# Refining a minibinder against a Sigma-70 family RNA polymerase sigma factor

The target, a sigma factor sequence from Erysipelotrichales: MNWREEYPPLIDVDESLKDYVKGELKSYYLYLYKWHELEKECMSLGCSTGGSIIQMPDGWSDGKSPQQRYSDKLFELEEKQKEFEQKLDKIDRLISVLNGKYYDVTKEYVMKRRCKNAKQVGNELKIEEDTVKKYAERAISQICSRNSNIL

The starting minibinder, 69 residues long: MSEKEEAEDALQSIMNKVDMAVSPNNASGLIEDFEAGELDELSEEDRKTFQKFLPLFKEIARRMEEIAQ

The two are predicted to dock like this:
Amino acid sequence: MNWREEYPPLIDVDESLKDYVKGELKSYYLYLYKWHELEKECMSLGCSTGGSIIQMPDGWSDGKSPQQRYSDKLFELEEKQKEFEQKLDKIDRLISVLNGKYYDVTKEYVMKRRCKNAKQVGNELKIEEDTVKKYAERAISQICSRNSNIL
Amino acid sequence: MSEKEEAEDALQSIMNKVDMAVSPNNASGLIEDFEAGELDELSEEDRKTFQKFLPLFKEIARRMEEIAQ
């Protein structure tokens, strides 16, 4: 049966690491939102400085030139955006070690939880409700054990 | 920290306490439940925070839905 071959044994993993991974997975769409809001800010910054950004009244004055203020702000926003991009990429890498129903349960149950409860997810994935919960726990353990190099 | 960032952190914190992923549909559903008076599991402190940031939570949820499309 495919279940037994893809149903790895429970792995003894530190609970605090599991809590960290769960927290990151549950925050994936918040991180995506933050990435997009920063992108919007970067685009808005370009529009608001259009026409004035070229003027350089004093390259060494105590106050920053308009161009330096634009560059400093853009750098700040891009660095924040990069941090969220790295979080999103890390989560994608964490779940990439999962195969079959573990991947599906993680995406549909762990990351999207509430709009899809375990029974609903089980119906969609053709598995029992208790199996969804069991697969979620084993998936978290696999993520933790198989990603030690990046955790 | 901006008020928007405070609201984002508060939403994340509250949603974690009720064991919900911070996803577009979950954020919207939680707001509807709060306005219907159906979130009895929230502490009094969390309910005050929810009320304080309610307009920002609605905007965050709306934007999250927009982005997910």

The site centers on a target helix where Tyr29, Leu30, Leu32 and Tyr33 offer a hydrophobic surface, bordered by the charged Lys26, Lys34 and Glu37. A basic target loop, Lys112 to Lys116, lies nearby. The binder approaches mainly through its first and third helices and the loop after helix 1.

All structures and outcomes here are computed predictions, untested by experiment. Every replacement is made in the binder, starting from the current lead, the best design so far.

## Trial 1: Arg63Asn

Arg63Asn sends predicted affinity down. In helix 3, arginine rests against target Tyr33 and forms a salt bridge with target Glu37. The shorter, neutral asparagine keeps the ring contact but loses the bridge, which probably explains the drop.

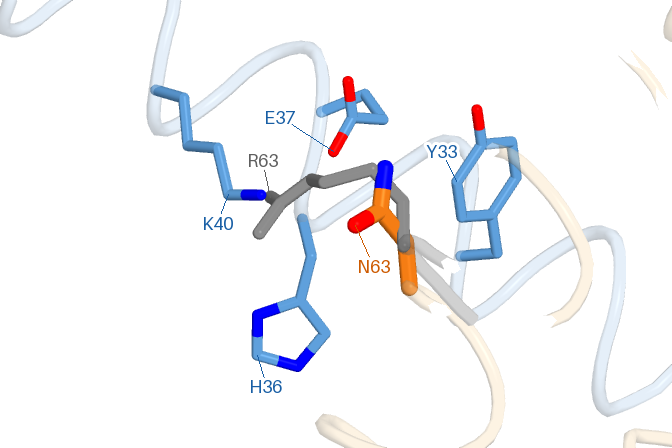
Arg63Asn near target Tyr33, Glu37 and Lys40, with the old side chain gray, the new one orange and target residues blue. Only one of the repeated predictions is pictured each time, with dashes for its possible hydrogen bonds; the text goes by what most predictions agree on, which may be fewer bonds.

## Trial 2: Asp19His, Val22Leu, Asn26Tyr

If Asp19His, Val22Leu and Asn26Tyr are made, binding is expected to be far poorer. In the lead, these loop positions contact target Lys26, Leu30, Arg113 and Arg114. The variant cannot be placed reliably, so losing binder Asp19's salt bridge to target Lys26 is only one possible cause.

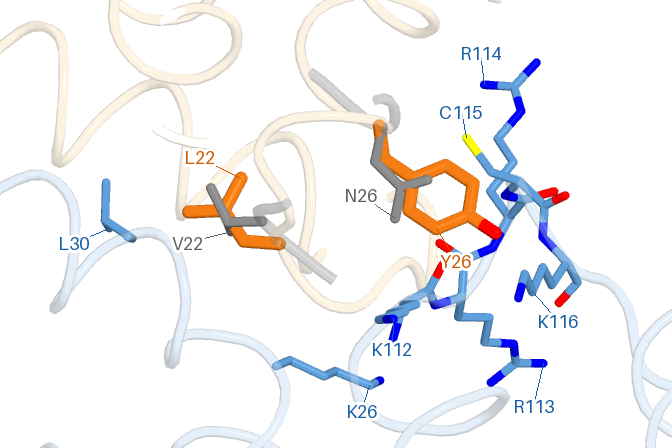
Asn26Tyr and Val22Leu laid onto the earlier pose, near target Lys26, Leu30, Arg113 and Arg114.

## Trial 3: Met20Asn

Relative to the current lead, Met20Asn is predicted to strongly favor complex formation, and it is carried forward. Methionine lies against target Arg114, whereas asparagine has no stable partner. The binder shifts, giving up contacts with target Lys26 while its loop reaches target Tyr109 and Lys112. The benefit may come from this rearrangement.

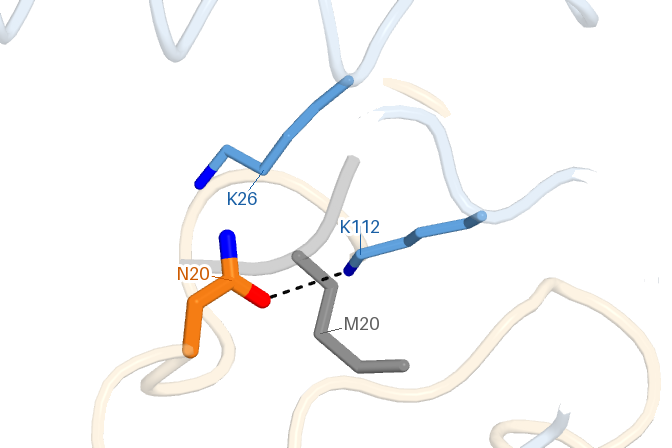
Met20Asn near target Lys26 and Lys112, with the old binder laid onto the new pose.

## Trial 4: Glu8Asp, Met15Gln, Ile60Thr

Glu8Asp, Met15Gln and Ile60Thr send predicted affinity sharply down. The shorter Asp8 loses glutamate's hydrogen bond to target Tyr33 and its contact with target Lys34, while Gln15 loses a marginal contact with target Lys112. Binder Thr60 adds a hydrogen bond to that tyrosine, apparently without compensating. No single replacement can be blamed.

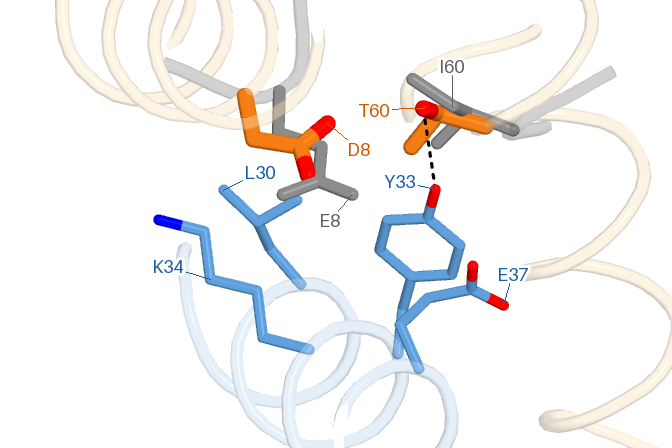
Glu8Asp and Ile60Thr beside target Leu30, Tyr33 and Lys34.

## Trial 5: Glu32Pro

With Glu32Pro, binding is expected to be poorer. The helix 2 glutamate pairs with target Lys116; proline makes no lasting contact, and the pose moves. Both the lost charge and proline's tendency to disrupt helices could contribute.

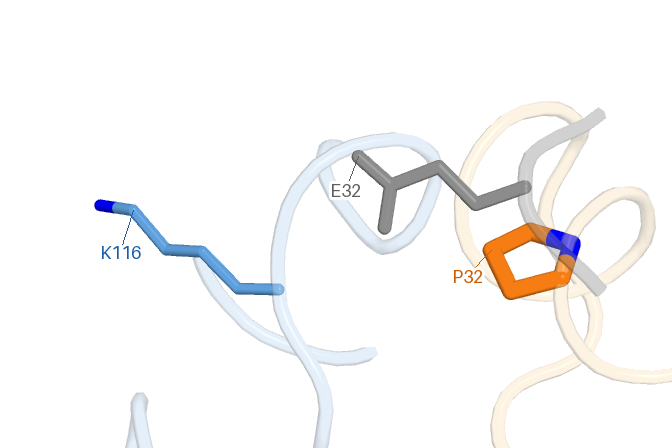
Glu32Pro beside target Lys116.

## Trial 6: Glu8Arg, Pro24Lys, Asn25Leu

Glu8Arg, Pro24Lys and Asn25Leu are predicted to strongly disfavor complex formation. The original residues contact target Tyr33, Lys34, Tyr109 and Lys112, and the variant has no dependable pose. Adding positive charge beside a lysine-rich surface is a plausible liability.

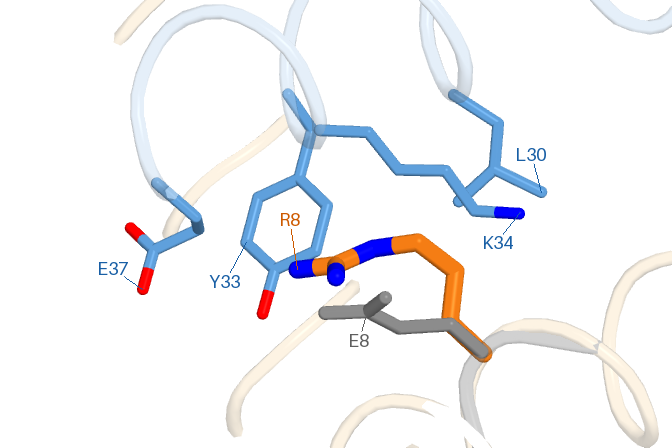
Glu8Arg laid onto the earlier pose, near target Tyr33, Lys34 and Glu37.

## Trial 7: Asn16Glu, Ala68Lys, Gln69Asn

Asn16Glu, Ala68Lys and Gln69Asn lower predicted affinity. Position 16 still only grazes the target, Lys68 hydrogen bonds to the backbone of target Lys112, and position 69 loses a faint contact with target Arg113. Meanwhile, the binder's loop loses contacts with target Tyr109, Lys112 and Arg114, which may outweigh the new bond.

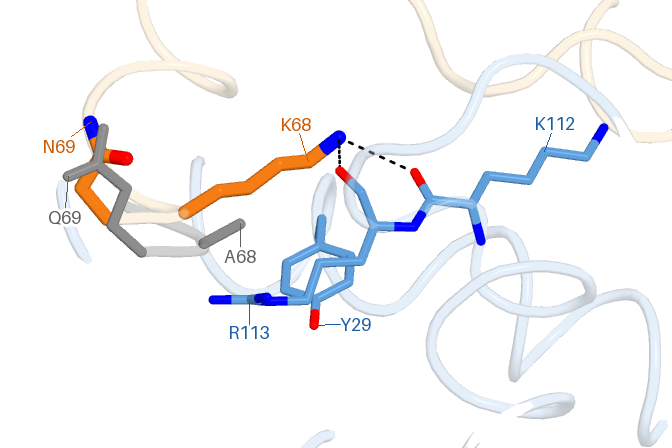
Ala68Lys and Gln69Asn near target Tyr29, Lys112 and Arg113.

## Trial 8: Lys4Glu

If Lys4Glu is made, binding is expected to be much poorer. The helix 1 lysine forms a salt bridge with target Glu37, and the replacement puts like charges together instead. Glutamate gains a hydrogen bond to target Tyr33, but turning attraction into repulsion probably dominates.

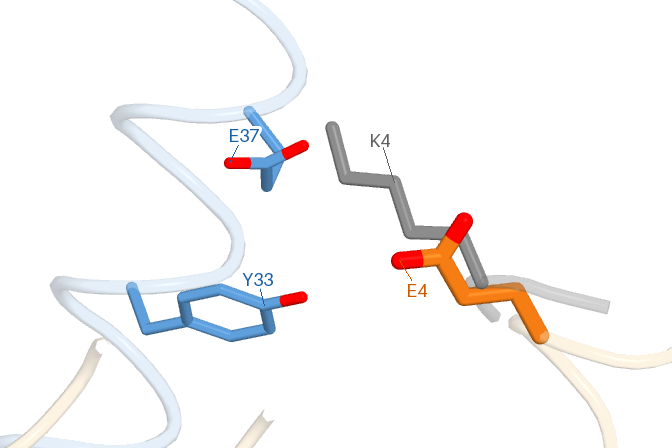
Lys4Glu beside target Tyr33 and Glu37.

## Trial 9: Asn16Arg, Asn25Leu, Ile67Val

Asn16Arg, Asn25Leu and Ile67Val are predicted to favor complex formation, and all enter the lead. Where Asn16 hardly reaches the target, the longer, positive arginine bridges to target Glu24 and hydrogen bonds to the backbone of target Gly23. Binder Leu25 keeps a backbone bond to target Lys112 and settles against target Tyr109 and Cys115 to Asn117. Binder Val67 retains isoleucine's contacts. This trial alone cannot apportion the credit.

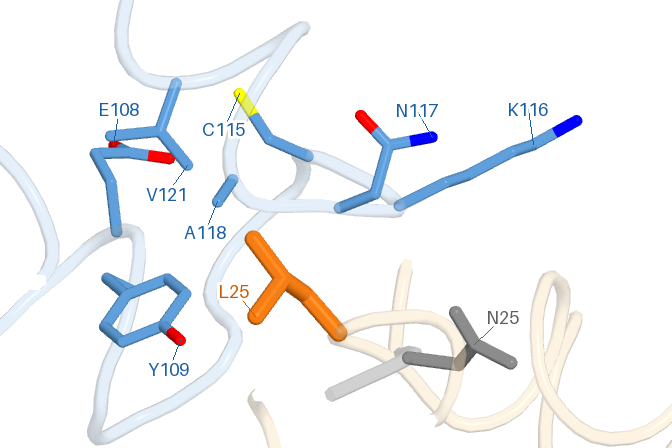
Asn25Leu among target Tyr109, Cys115, Lys116 and Asn117.

## Trial 10: Leu25Asn

Leu25Asn leaves predicted affinity flat, so the lead keeps leucine. Asparagine retains the backbone bond to target Lys112 but loses leucine's packing and its backbone bond to target Lys116. Those contacts apparently add little, suggesting that the previous gain owes more to binder Arg16 or Val67.

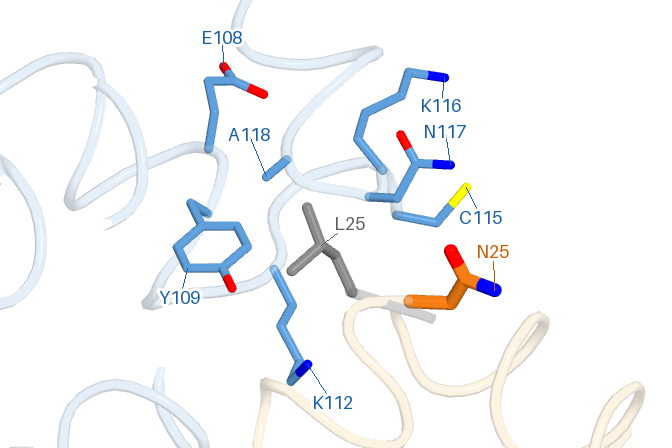
Leu25Asn among target Tyr109, Lys112, Cys115 and Lys116.

## Trial 11: Val18Met, Ala21Ser, Glu38Lys

With Val18Met, Ala21Ser and Glu38Lys, binding is expected to be better, and all are kept. Their own contacts do not explain why: position 18 keeps its backbone bond to target Lys26, 21 remains peripheral, and 38 has no regular partner. New hydrogen bonds from binder Met15, Arg16 and Asn20 suggest an indirect effect.

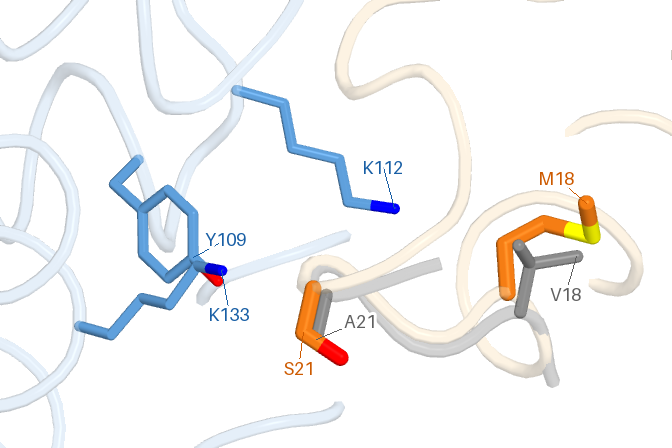
Val18Met and Ala21Ser near target Tyr109, Lys112 and Lys133.

## Trial 12: Glu8Lys, Gln12Ile, Pro24Ala

Relative to the current lead, Glu8Lys, Gln12Ile and Pro24Ala strongly disfavor the modelled complex. No trustworthy pose emerges. In the lead, binder Glu8 pairs with target Lys34, binder Gln12 hydrogen bonds to target Ser27 and Tyr31, and binder Pro24 merely brushes target Lys116. Charge reversal and lost hydrogen bonding are both reasonable suspects.

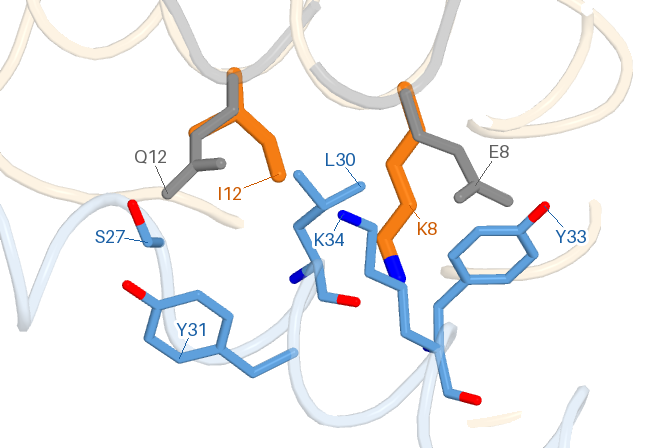
Gln12Ile and Glu8Lys laid onto the earlier pose, near target Ser27, Tyr31, Tyr33 and Lys34.

## Trial 13: Asn20Asp

Asn20Asp holds predicted affinity level and is not adopted. Asparagine hydrogen bonds to target Lys112 and the backbone of target Tyr109; aspartate instead forms salt bridges with target Lys26 and Lys112. The charge suits these neighbors, but contacts lost here and at binder Met15 and Leu25 may cancel the benefit.

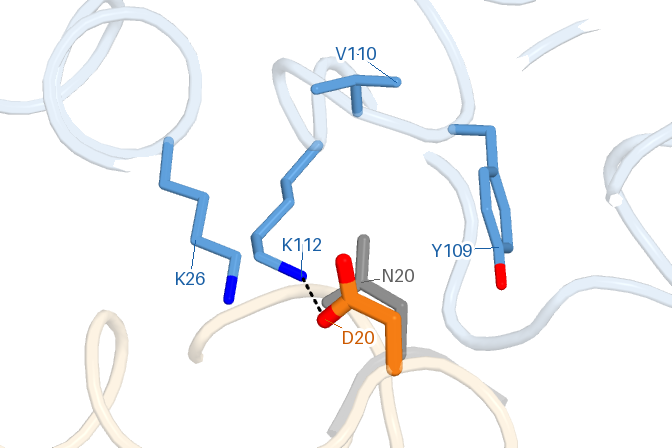
Asn20Asp beside target Lys26, Tyr109 and Lys112.

## Trial 14: Arg16Asn

If Arg16Asn is made, binding is expected to be poorer. Arginine's polar network with target Gly23, Glu24, Lys26, Ser27 and Tyr31 shrinks to a glancing contact with Lys26. This isolated reversal supports a role for arginine's reach and charge in the gain of trial 9.

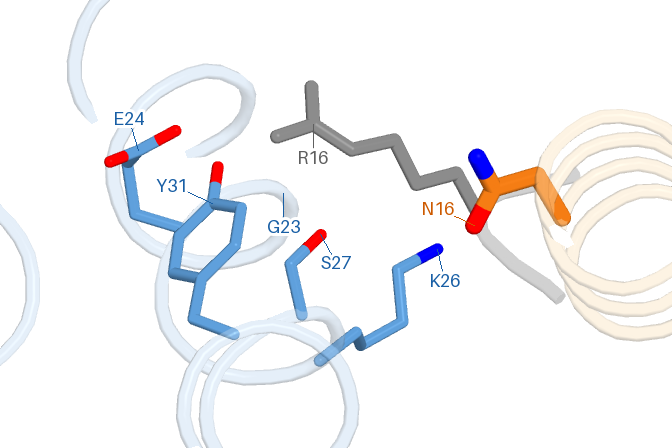
Arg16Asn among target Gly23, Glu24, Lys26, Ser27 and Tyr31.

## Trial 15: Glu32Arg

Glu32Arg is predicted to disfavor complex formation. The salt bridge to target Lys116 disappears, and arginine only skims target Cys115. Since arginine suits helices yet loses out as proline does, the missing negative charge is the likely common cause.

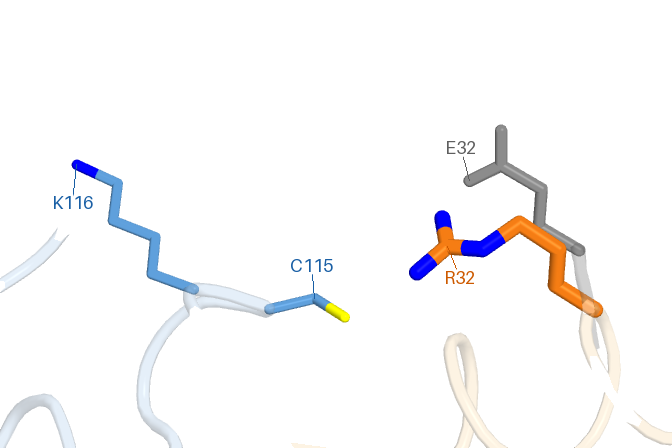
Glu32Arg beside target Cys115 and Lys116.

## Trial 16: Glu8Asp, Arg16Glu, Val67Phe

Glu8Asp, Arg16Glu and Val67Phe push predicted affinity far down, leaving the binder's placement uncertain. Judging from the lead, binder Asp8 may fall short of hydrogen bonding to target Tyr33, and binder Glu16 may repel target Glu24. Phenylalanine could also crowd valine's place against target Leu32, Tyr33 and His36.

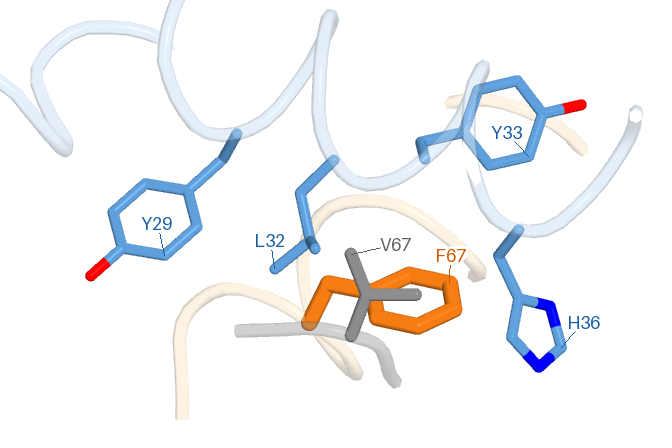
Val67Phe near target Tyr29, Leu32, Tyr33 and His36.

## Trial 17: Gln12Ile

With Gln12Ile alone, binding is expected to be far poorer. Isoleucine still touches target Leu30, but its nonpolar side chain cannot make glutamine's hydrogen bonds to target Ser27 and Tyr31. The binder shifts and its Arg16 loses the bond to target Gly23, suggesting that glutamine helps position helix 1.

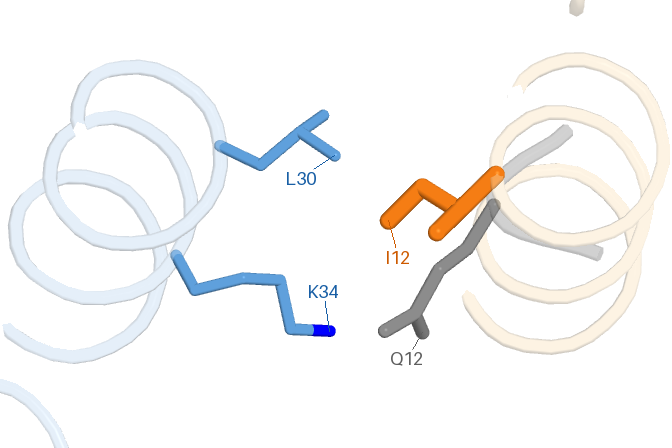
Gln12Ile near target Leu30 and Lys34, with the old binder laid onto the new pose.

## The final design and what the target wants

The best design is the lead from trial 11: MSEKEEAEDALQSIMRKMDNSVSPLNASGLIEDFEAGKLDELSEEDRKTFQKFLPLFKEIARRMEEVAQ

It carries Asn16Arg, Val18Met, Met20Asn, Ala21Ser, Asn25Leu, Glu38Lys and Ile67Val. Its interface is confidently modelled, and its predicted binding is far better than the starting design's.

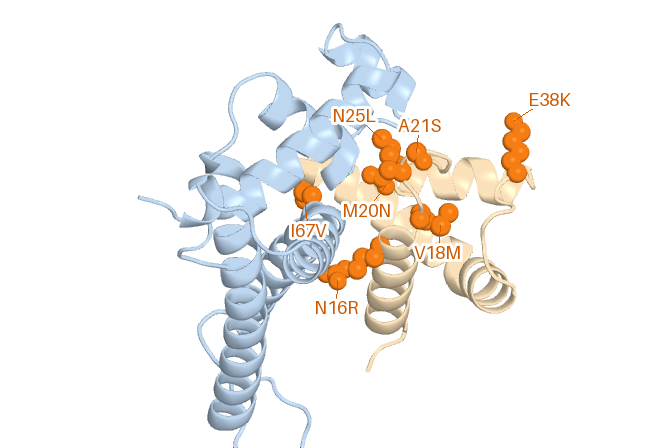
The final complex, with the target pale blue, the binder pale orange and side chains that differ from the start as orange spheres.

The predictions favor long, polar side chains along binder helix 1: Lys4 opposite target Glu37, Gln12 bonding to target Ser27 and Tyr31, and Arg16 reaching target Glu24. Binder Glu8, beside target Tyr33 and Lys34, probably belongs with them, although it is never changed alone. Elsewhere, complementary charge is favored at binder Glu32, facing target Lys116, and binder Arg63, facing target Glu37.

In the binder's loop, position 20 favors a small polar residue, with asparagine and aspartate comparable, while 25 accepts leucine or asparagine. Binder Ile60, Met64, Val67 and Ala68 cover the patch around target Tyr29 and Tyr33 with nonpolar side chains, though no trial isolates their contributions.

The predictions argue against removing or reversing the paired charges, placing isoleucine at position 12, or returning to methionine at position 20.